# A nanobody against a Rieske domain-containing protein

The target is a Rieske domain-containing protein from Phycisphaerales.

Target sequence: MANWHPTVDENELSEDTPQAVTVEGESIVLCKVKDQVTAFINSCPHAGLPLDSGDVTDGVLTCPFHGYTFNVCTGKNTTFETDPALKQFPVRIVDGKVEVQVEE

Starting nanobody, numbered sequentially like the target: QVQLVESGGGSVQPGESLRLSCQASGRSISLFSMAWYRQAPGKQRELVARISDGGSTDYGDSAWGRFTISRDNTRNTVYLQMTSLNVEDTAVYYCNGERGGGDYPLFVREYWGRGTQVTVSS

This is the structural model for those sequences.
């Protein structure tokens, strides 16, 4: 069953700064890009290592361990387009609170 | 940035009609998906009607065939025409607006009004 879970206030997020949150045991990265908040699994598809210490520039996250790049809005690998994409999660903002939807 | 204010609620007898209005301010609703929800005492909030930015409509089971949602983007207003009201329609009716994010299709901003009471009693 998929439910909406509150996380942080939108004001706690900075542009192009990944922030890890835990939702129902899942480690998820939130990333503010322009007027949107994206959410993706905190696990690089290549080796399963965390992504939240990666650099984000112009909506592109660079994995801190192997340097693979991902579009934070589409989840696609931008270094090798045919490689696995990031798992993404629905996000909503209600009354300034960022909520993420996960399967339980 | 967006405020939604409902009006048109009141007390009516079974079989009568009401028209609810939702006035938006702060931003044009032309790109918003708009909806009416209701919540009766002791019940969960439920969808009554939804209207997309393109004008497509969708109705909850309780409203089907009796209620009509419409929008007037030039007046920045959404309406709910309610007919053949019965006591089970007694609830607080809430206006809802949603606007998606361009580059992230799984992202939405939601706005809610404070509600207007509809009471149907004989």
């Amino acid at each position: 069953m998929a439910n909406w879970h509150p996380t942080v206030d939108e004001n706690e997020l900075s542009e192009d700064t990944p922030q890890a949150v835990t939702v129902e045991g899942e480690s998820i990265v939130l990333c503010k890009v322009k007027d949107q908040v994206t959410a993706f699994i905190n696990s690089c598809p290549h080796a399963g290592l965390p992504l939240d210490s990666g650099d984000v520039t112009d909506g592109v996250l660079t994995c801190p361990f192997h340097g693979y790049t991902f579009n934070v809005c589409t989840g696609k690998n931008t270094t090798f387009e045919t490689d696995p994409a990031l798992k993404q999660f629905p996000v909503r903002i209600v009354d300034g609170k960022v909520e993420v939807q996960v399967e339980e | 940035q967006v405020q939604l204010v409902e009006s048109g609620g009141g007390s009516v007898q079974p079989g009568e009609s009401l028209r609810l209005s939702c006035q938006a301010s702060g931003r044009s609703i032309s790109l918003f998906s708009m909806a009416w929800y209701r919540q009766a005492p002791g019940k969960q909030r439920e969808l009554v009607a939804r209207i997309s930015d393109g004008g497509s409509t969708d109705y909850g089971d309780s409203a089907w065939g009796r209620f009509t949602i419409s929008r007037d983007n030039t007046r920045n207003t959404v309406y709910l025409q309610m007919t053949s009201l019965n006591v089970e329609d007694t609830a607080v009716y809430y206006c809802n607006g949603e606007r998606g994010g361009g580059d992230y299709p799984l992202f939405v901003r939601e706005y809610w009004g404070r509600g207007t009471q509809v009471t149907v009693s004989s």

All structures and binding effects here are model predictions, and experiments might show something different.

## CDR3 along target Q36 and V91

The first variant swaps F107Y in the nanobody's CDR3, where the phenylalanine rests against target Q36, V37, V91 and I93. It is predicted to bind much more weakly than the starting design, which remains the template for further swaps. No reliable pose emerges. The added hydroxyl may be hard to accommodate in this largely nonpolar patch without other adjustments.

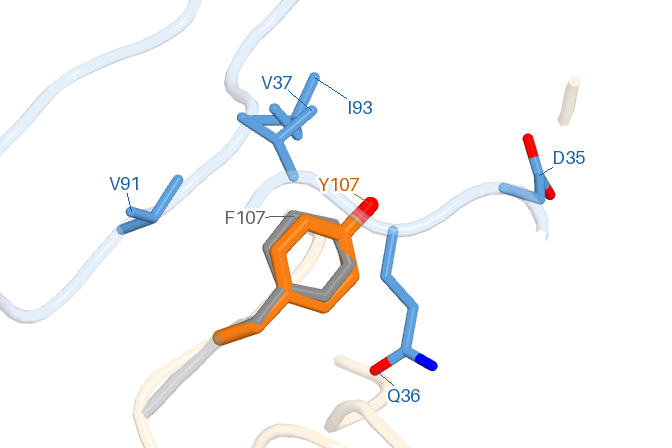
F107Y near target Q36, V37, V91 and I93, with the old side chain gray, the new one orange and target residues blue. These views use one predicted model apiece and draw its polar contacts as dashes; only those that persist from model to model count as bonds in the text.

The next variant combines Y104V, L106P, V108Y and R109Q. In the template, Y104 lies against target T38, C73 and Q88, L106 and V108 pair with the target backbone at V91 and I93, and R109 forms salt bridges with target E10 and D35. Predicted affinity is far lower, and the placement is uncertain. Proline lacks a backbone NH and glutamine lacks a charge, so both pairing and salt bridges could suffer.

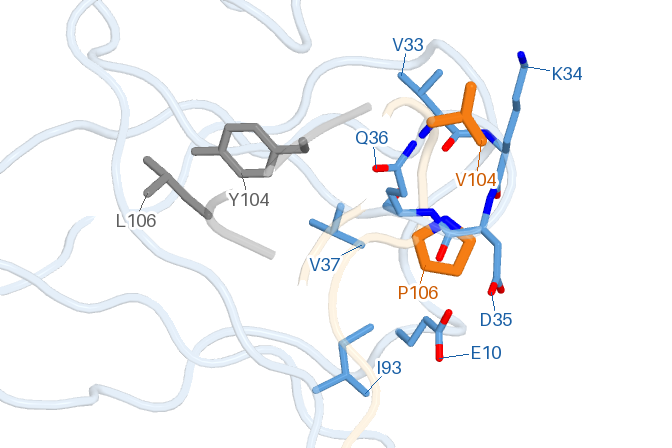
Y104V and L106P laid onto the template's pose, near target V33, Q36 and V37.

D103F, Y104I, F107Y and V108R come together, replacing residues that touch target C73, T38, V37 and R92, respectively. Predicted affinity is about the same, and the template stays. F103 spreads over target V33, K34, Q36 and C73, while I104 and Y107 both meet Q36 and V37. R108 keeps its backbone bonds but sits near the like charge of target R92, and the salt bridges to target D35 disappear. New packing may offset these costs, and Y107 appears tolerable in this company.

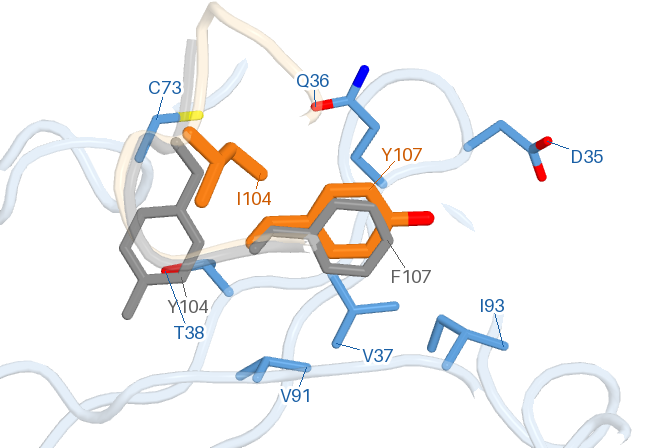
Y104I and F107Y among target Q36, V37, T38, C73 and I93.

L106P is then paired with R109V. The leucine covers target Q88, F89 and P90, and the arginine reaches the target's acidic E10 and D35. This variant is predicted to bind far more weakly and has no dependable pose. Distorted backbone pairing, the missing positive charge or both could be responsible.

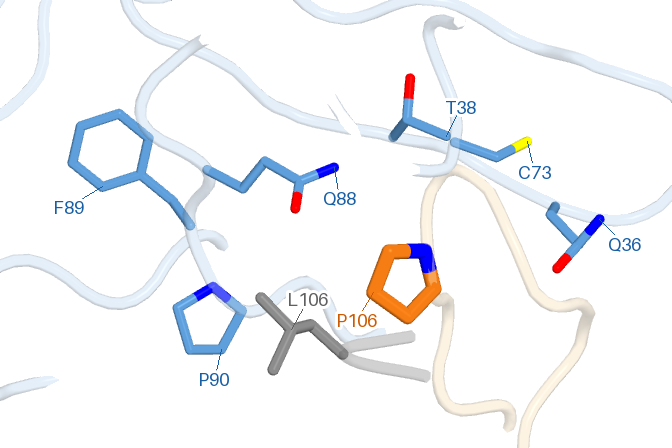
L106P laid onto the template's pose, beside target Q88, F89 and P90.

Another variant carries Y104W, L106T, F107M and V108I, across residues whose contacts run from target Q36 and C73 to Q88 through I93. Its predicted affinity is much lower. The model cannot place it with confidence, leaving no contacts to show which swap is costly.

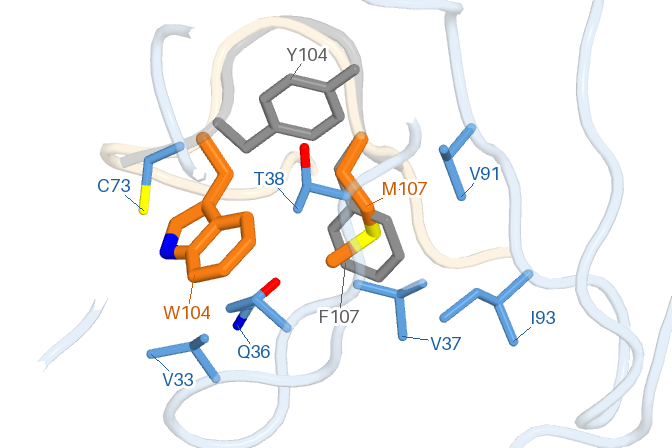
Y104W and F107M near target Q36, T38, C73, V91 and I93.

## The strand edge at target R92 to D95

E110I replaces a glutamate that forms a salt bridge with target R92, touches V94 and pairs with the I93 backbone. The variant is predicted to bind more tightly and becomes the template. I110 lies against target R92 and V94 and adds a backbone bond to D95, as does the nanobody's W112. The salt bridge to target D35 passes from R99 to R27. Isoleucine is nonpolar and favors extended strands, so longer pairing probably outweighs the lost charge pair at 110.

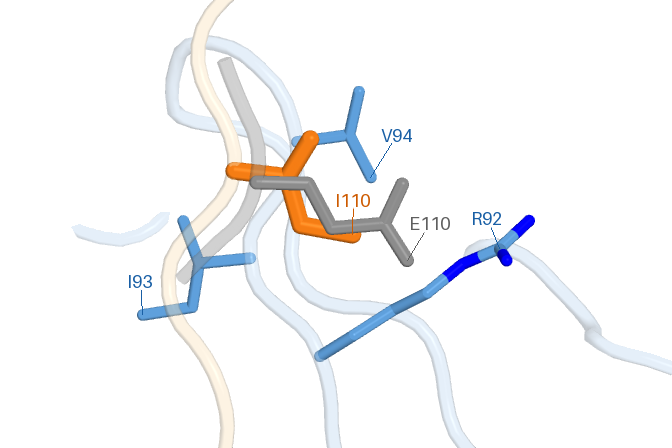
E110I beside target R92, I93 and V94.

## The loop over target D35 and Q36

G54D, G101Y, G102T and F107L are made together. G54, in CDR2, has no lasting target contact, the other two glycines graze target Q36, and F107 fills the patch at target V91 and I93. Predicted affinity is higher, so all four swaps carry forward. Y101 now leans on target Q36, and L107 retains Q36, V91 and I93, while D54 and T102 make no steady contact. The added ring and a smaller nonpolar side chain may fit this surface better, though no single swap can be credited.

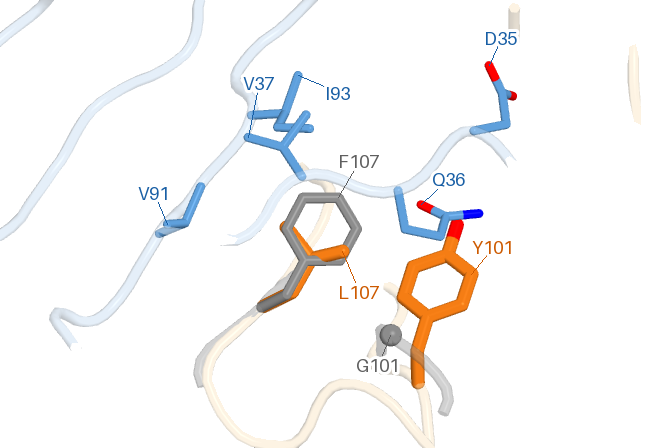
F107L and G101Y near target D35, Q36, V91 and I93.

Next come R27Y and Y104T. By now R27, in CDR1, only brushes target D35, while Y104 bonds to the target V33 backbone and touches Q36, T38 and C73. The pair is predicted to bind more tightly, giving a new template. T104 hydrogen-bonds to target Q36 and touches C73, and Y27 has no stable contact. Y101 gains packing and a hydrogen bond with target D35, perhaps because a smaller residue at 104 lets the loop settle.

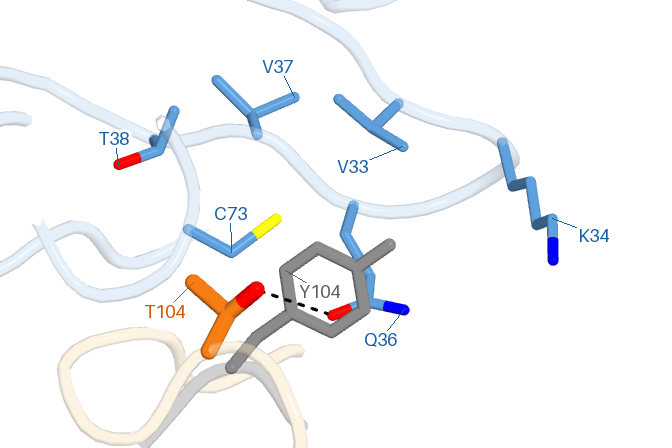
Y104T near target V33, Q36, T38 and C73.

## The flanks and center of CDR3

Y101F and I110F alter opposite ends of the interface, where Y101 bonds to target D35 and I110 lies over target R92 and V94. Predicted affinity is far lower, with no trustworthy pose. F101 lacks the hydrogen-bonding hydroxyl, and F110 may be too bulky for the strand edge, but the effects cannot be separated.

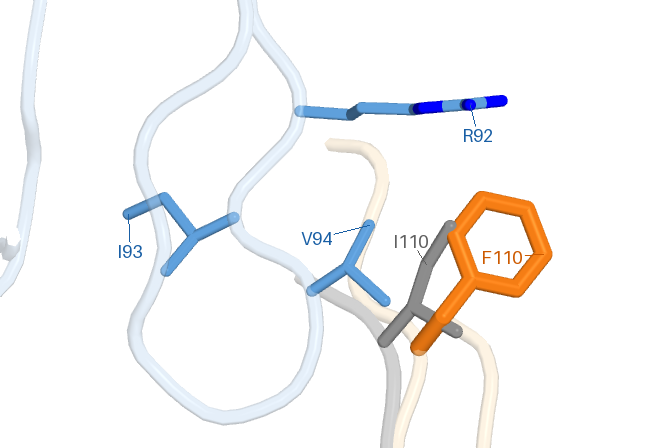
I110F laid onto the template's pose, beside target R92, I93 and V94.

L106P and L107P replace the leucines that touch target Q88 and the Q36, V91 and I93 patch, respectively. The result is predicted to bind much more weakly. P107 still meets the patch, but P106 loses the backbone bond to target V91, and the hydrogen bonds from Y101 and T104 vanish too. Consecutive prolines probably bend the loop out of its pairing shape.

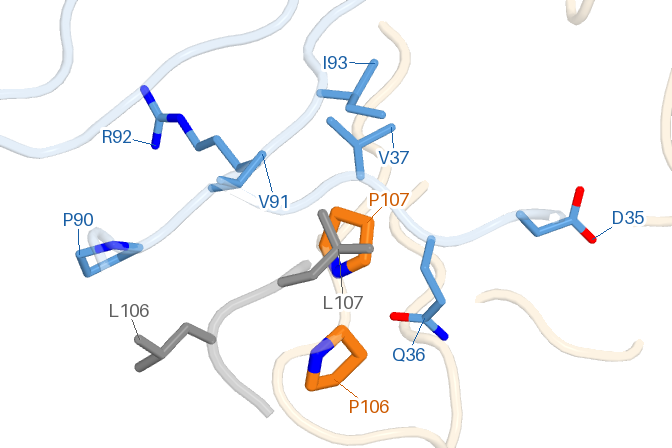
L107P and L106P near target Q36, P90, V91 and I93.

The following variant has D103L, T104R, L106N and Y111F. D103 and Y111 scarcely reach the target, whereas T104 bonds to target Q36 and L106 rests on target Q88. Predicted affinity is much lower. R104 keeps the Q36 bond and N106 keeps the backbone pairing, but N106 shifts to target P90, and Y101 stops packing on target D35. Poorer packing may be the cost, despite a regained salt bridge from R109 to that aspartate.

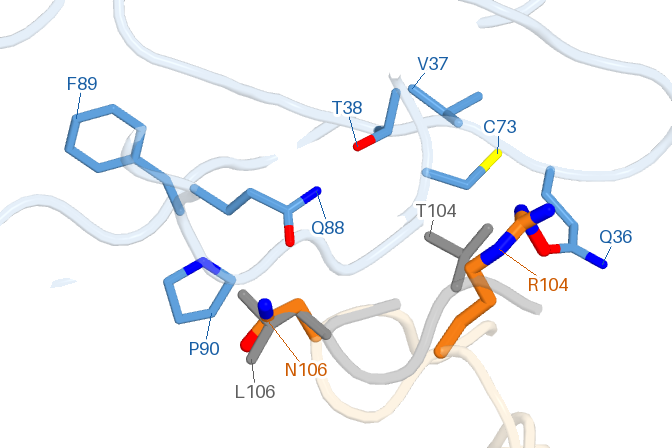
L106N and T104R near target Q36, C73, Q88 and P90.

Y111V changes a residue that only skims target D95. The variant is predicted to bind far more weakly, and its pose is unresolved. So faint a contact does not explain this, though the ring might support the nanobody's own loop.

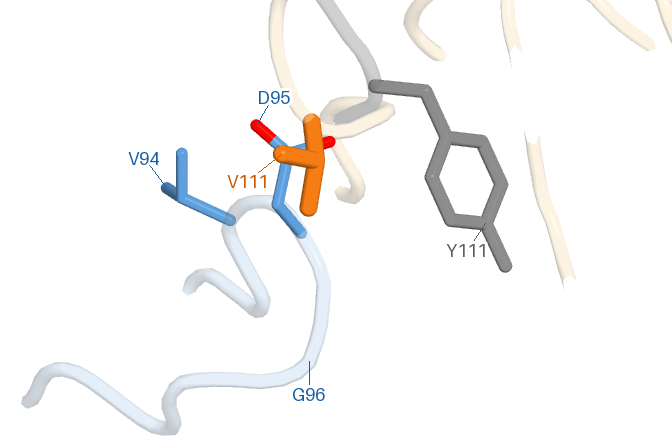
Y111V laid onto the template's pose, near target V94, D95 and G96.

Y101N swaps the tyrosine that bonds to target D35 and lies against D35 and Q36. Predicted affinity is again much lower. N101 touches only Q36, and T104 loses target C73. Asparagine can hydrogen-bond, but it probably lacks the reach and broad surface needed here.

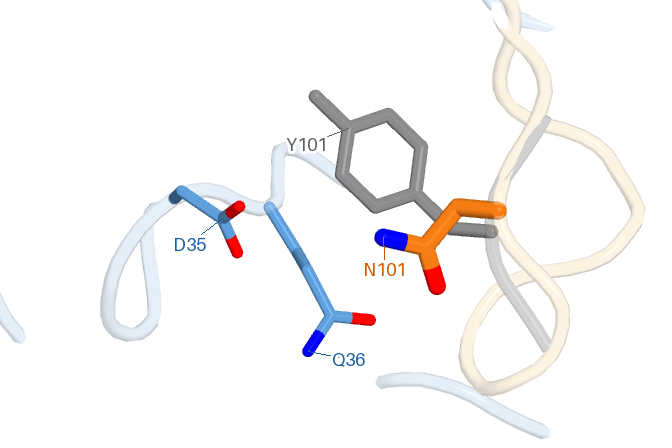
Y101N beside target D35 and Q36.

With L106R, the change falls on the leucine that touches target Q88 and pairs with V91. This variant is predicted to bind much more weakly. R106 keeps both contacts and adds target P90, yet Y101 loses its packing on target D35 and T104 loses target C73. A long, charged side chain may unsettle the neighboring loop.

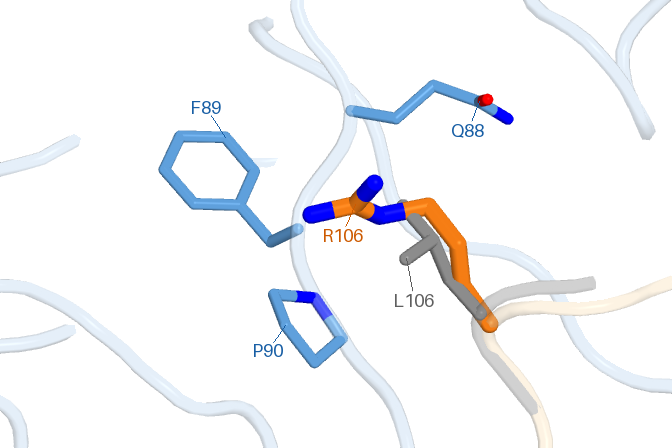
L106R beside target Q88, F89 and P90.

## Around target Q36, E10 and I93

T104Y restores the original tyrosine where threonine bonds to target Q36 and touches C73. Predicted affinity is lower. Y104 bonds to the target V33 backbone again, while Y101 loses its hold on target D35. This reversal suggests that threonine contributed to the earlier gain, possibly by letting Y101 reach the aspartate.

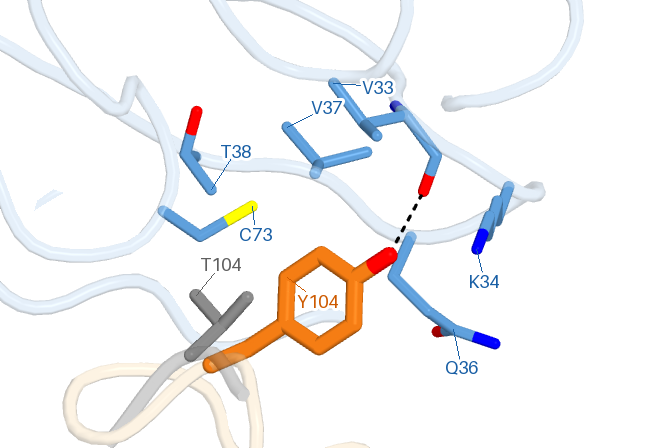
T104Y near target V33, Q36, T38 and C73.

R109D reverses the charge of a residue that forms a salt bridge with target E10, bonds to the D35 backbone and touches I93. The variant is predicted to bind far more weakly and finds no convincing pose. Aspartate is too short to replace these contacts and is probably repelled by the nearby acids.

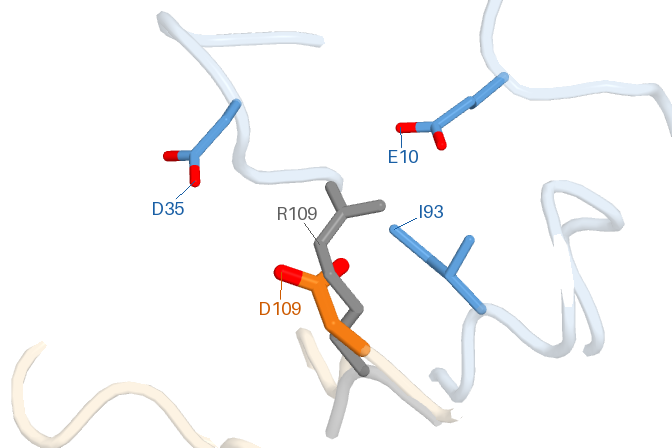
R109D laid onto the template's pose, near target E10, D35 and I93.

D103Q, L107Y, R109H and I110V are tried together. D103 is peripheral, L107 and R109 both touch target I93, and I110 pairs with target I93 and D95. Predicted affinity is much lower. Y107 adds target V37, but H109 retains only I93. V110 and W112 lose their backbone bonds to target D95, and Y101 lets go of target D35. These scattered losses probably outweigh the extra packing.

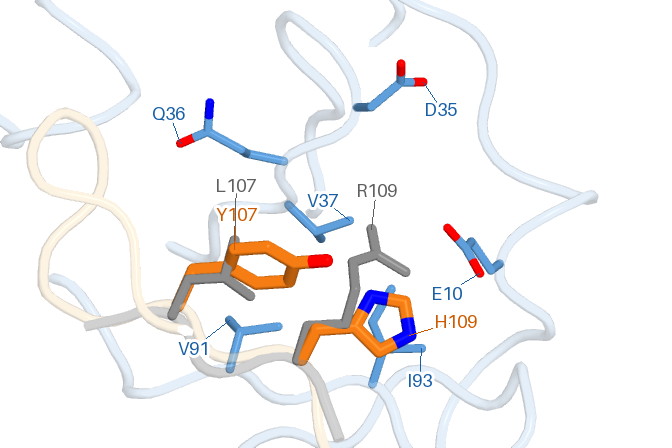
L107Y and R109H near target E10, D35, Q36, V91 and I93.

## The whole interface

The best design carries R27Y, G54D, G101Y, G102T, Y104T, F107L and E110I. It has a confidently modelled interface and is predicted to bind much more tightly than the starting nanobody.

Final sequence: QVQLVESGGGSVQPGESLRLSCQASGYSISLFSMAWYRQAPGKQRELVARISDDGSTDYGDSAWGRFTISRDNTRNTVYLQMTSLNVEDTAVYYCNGERGYTDTPLLVRIYWGRGTQVTVSS

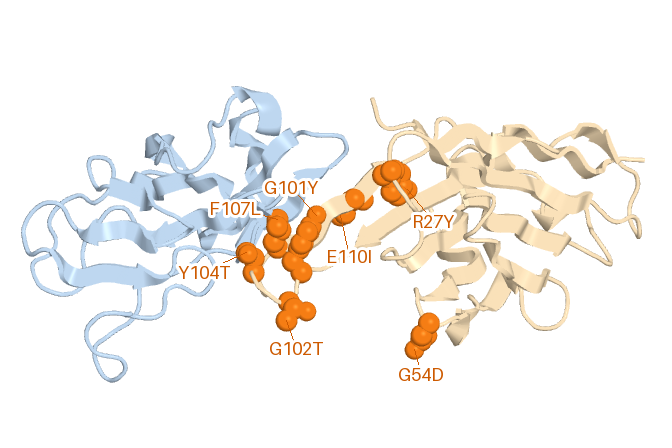
The final complex, with the target pale blue, the nanobody pale orange and side chains that differ from the start shown as orange spheres.

The predictions favor a CDR3 that pairs as a strand with target V91, I93 and D95, through nanobody positions 106, 108, 110 and 112. Nonpolar side chains suit this stretch: leucine at 106 and 107, valine at 108 and isoleucine at 110. Arginine at 109 meets target E10, tyrosine at 101 reaches target D35, and a small polar threonine at 104 bonds to target Q36. Y111 is worth keeping despite its slight contact.

The predictions argue against proline in the pairing strand, arginine at 106, a negative charge at 109, a short side chain at 101 and a return to tyrosine at 104. Tyrosine at 107 is risky, tolerated only once and alongside other swaps.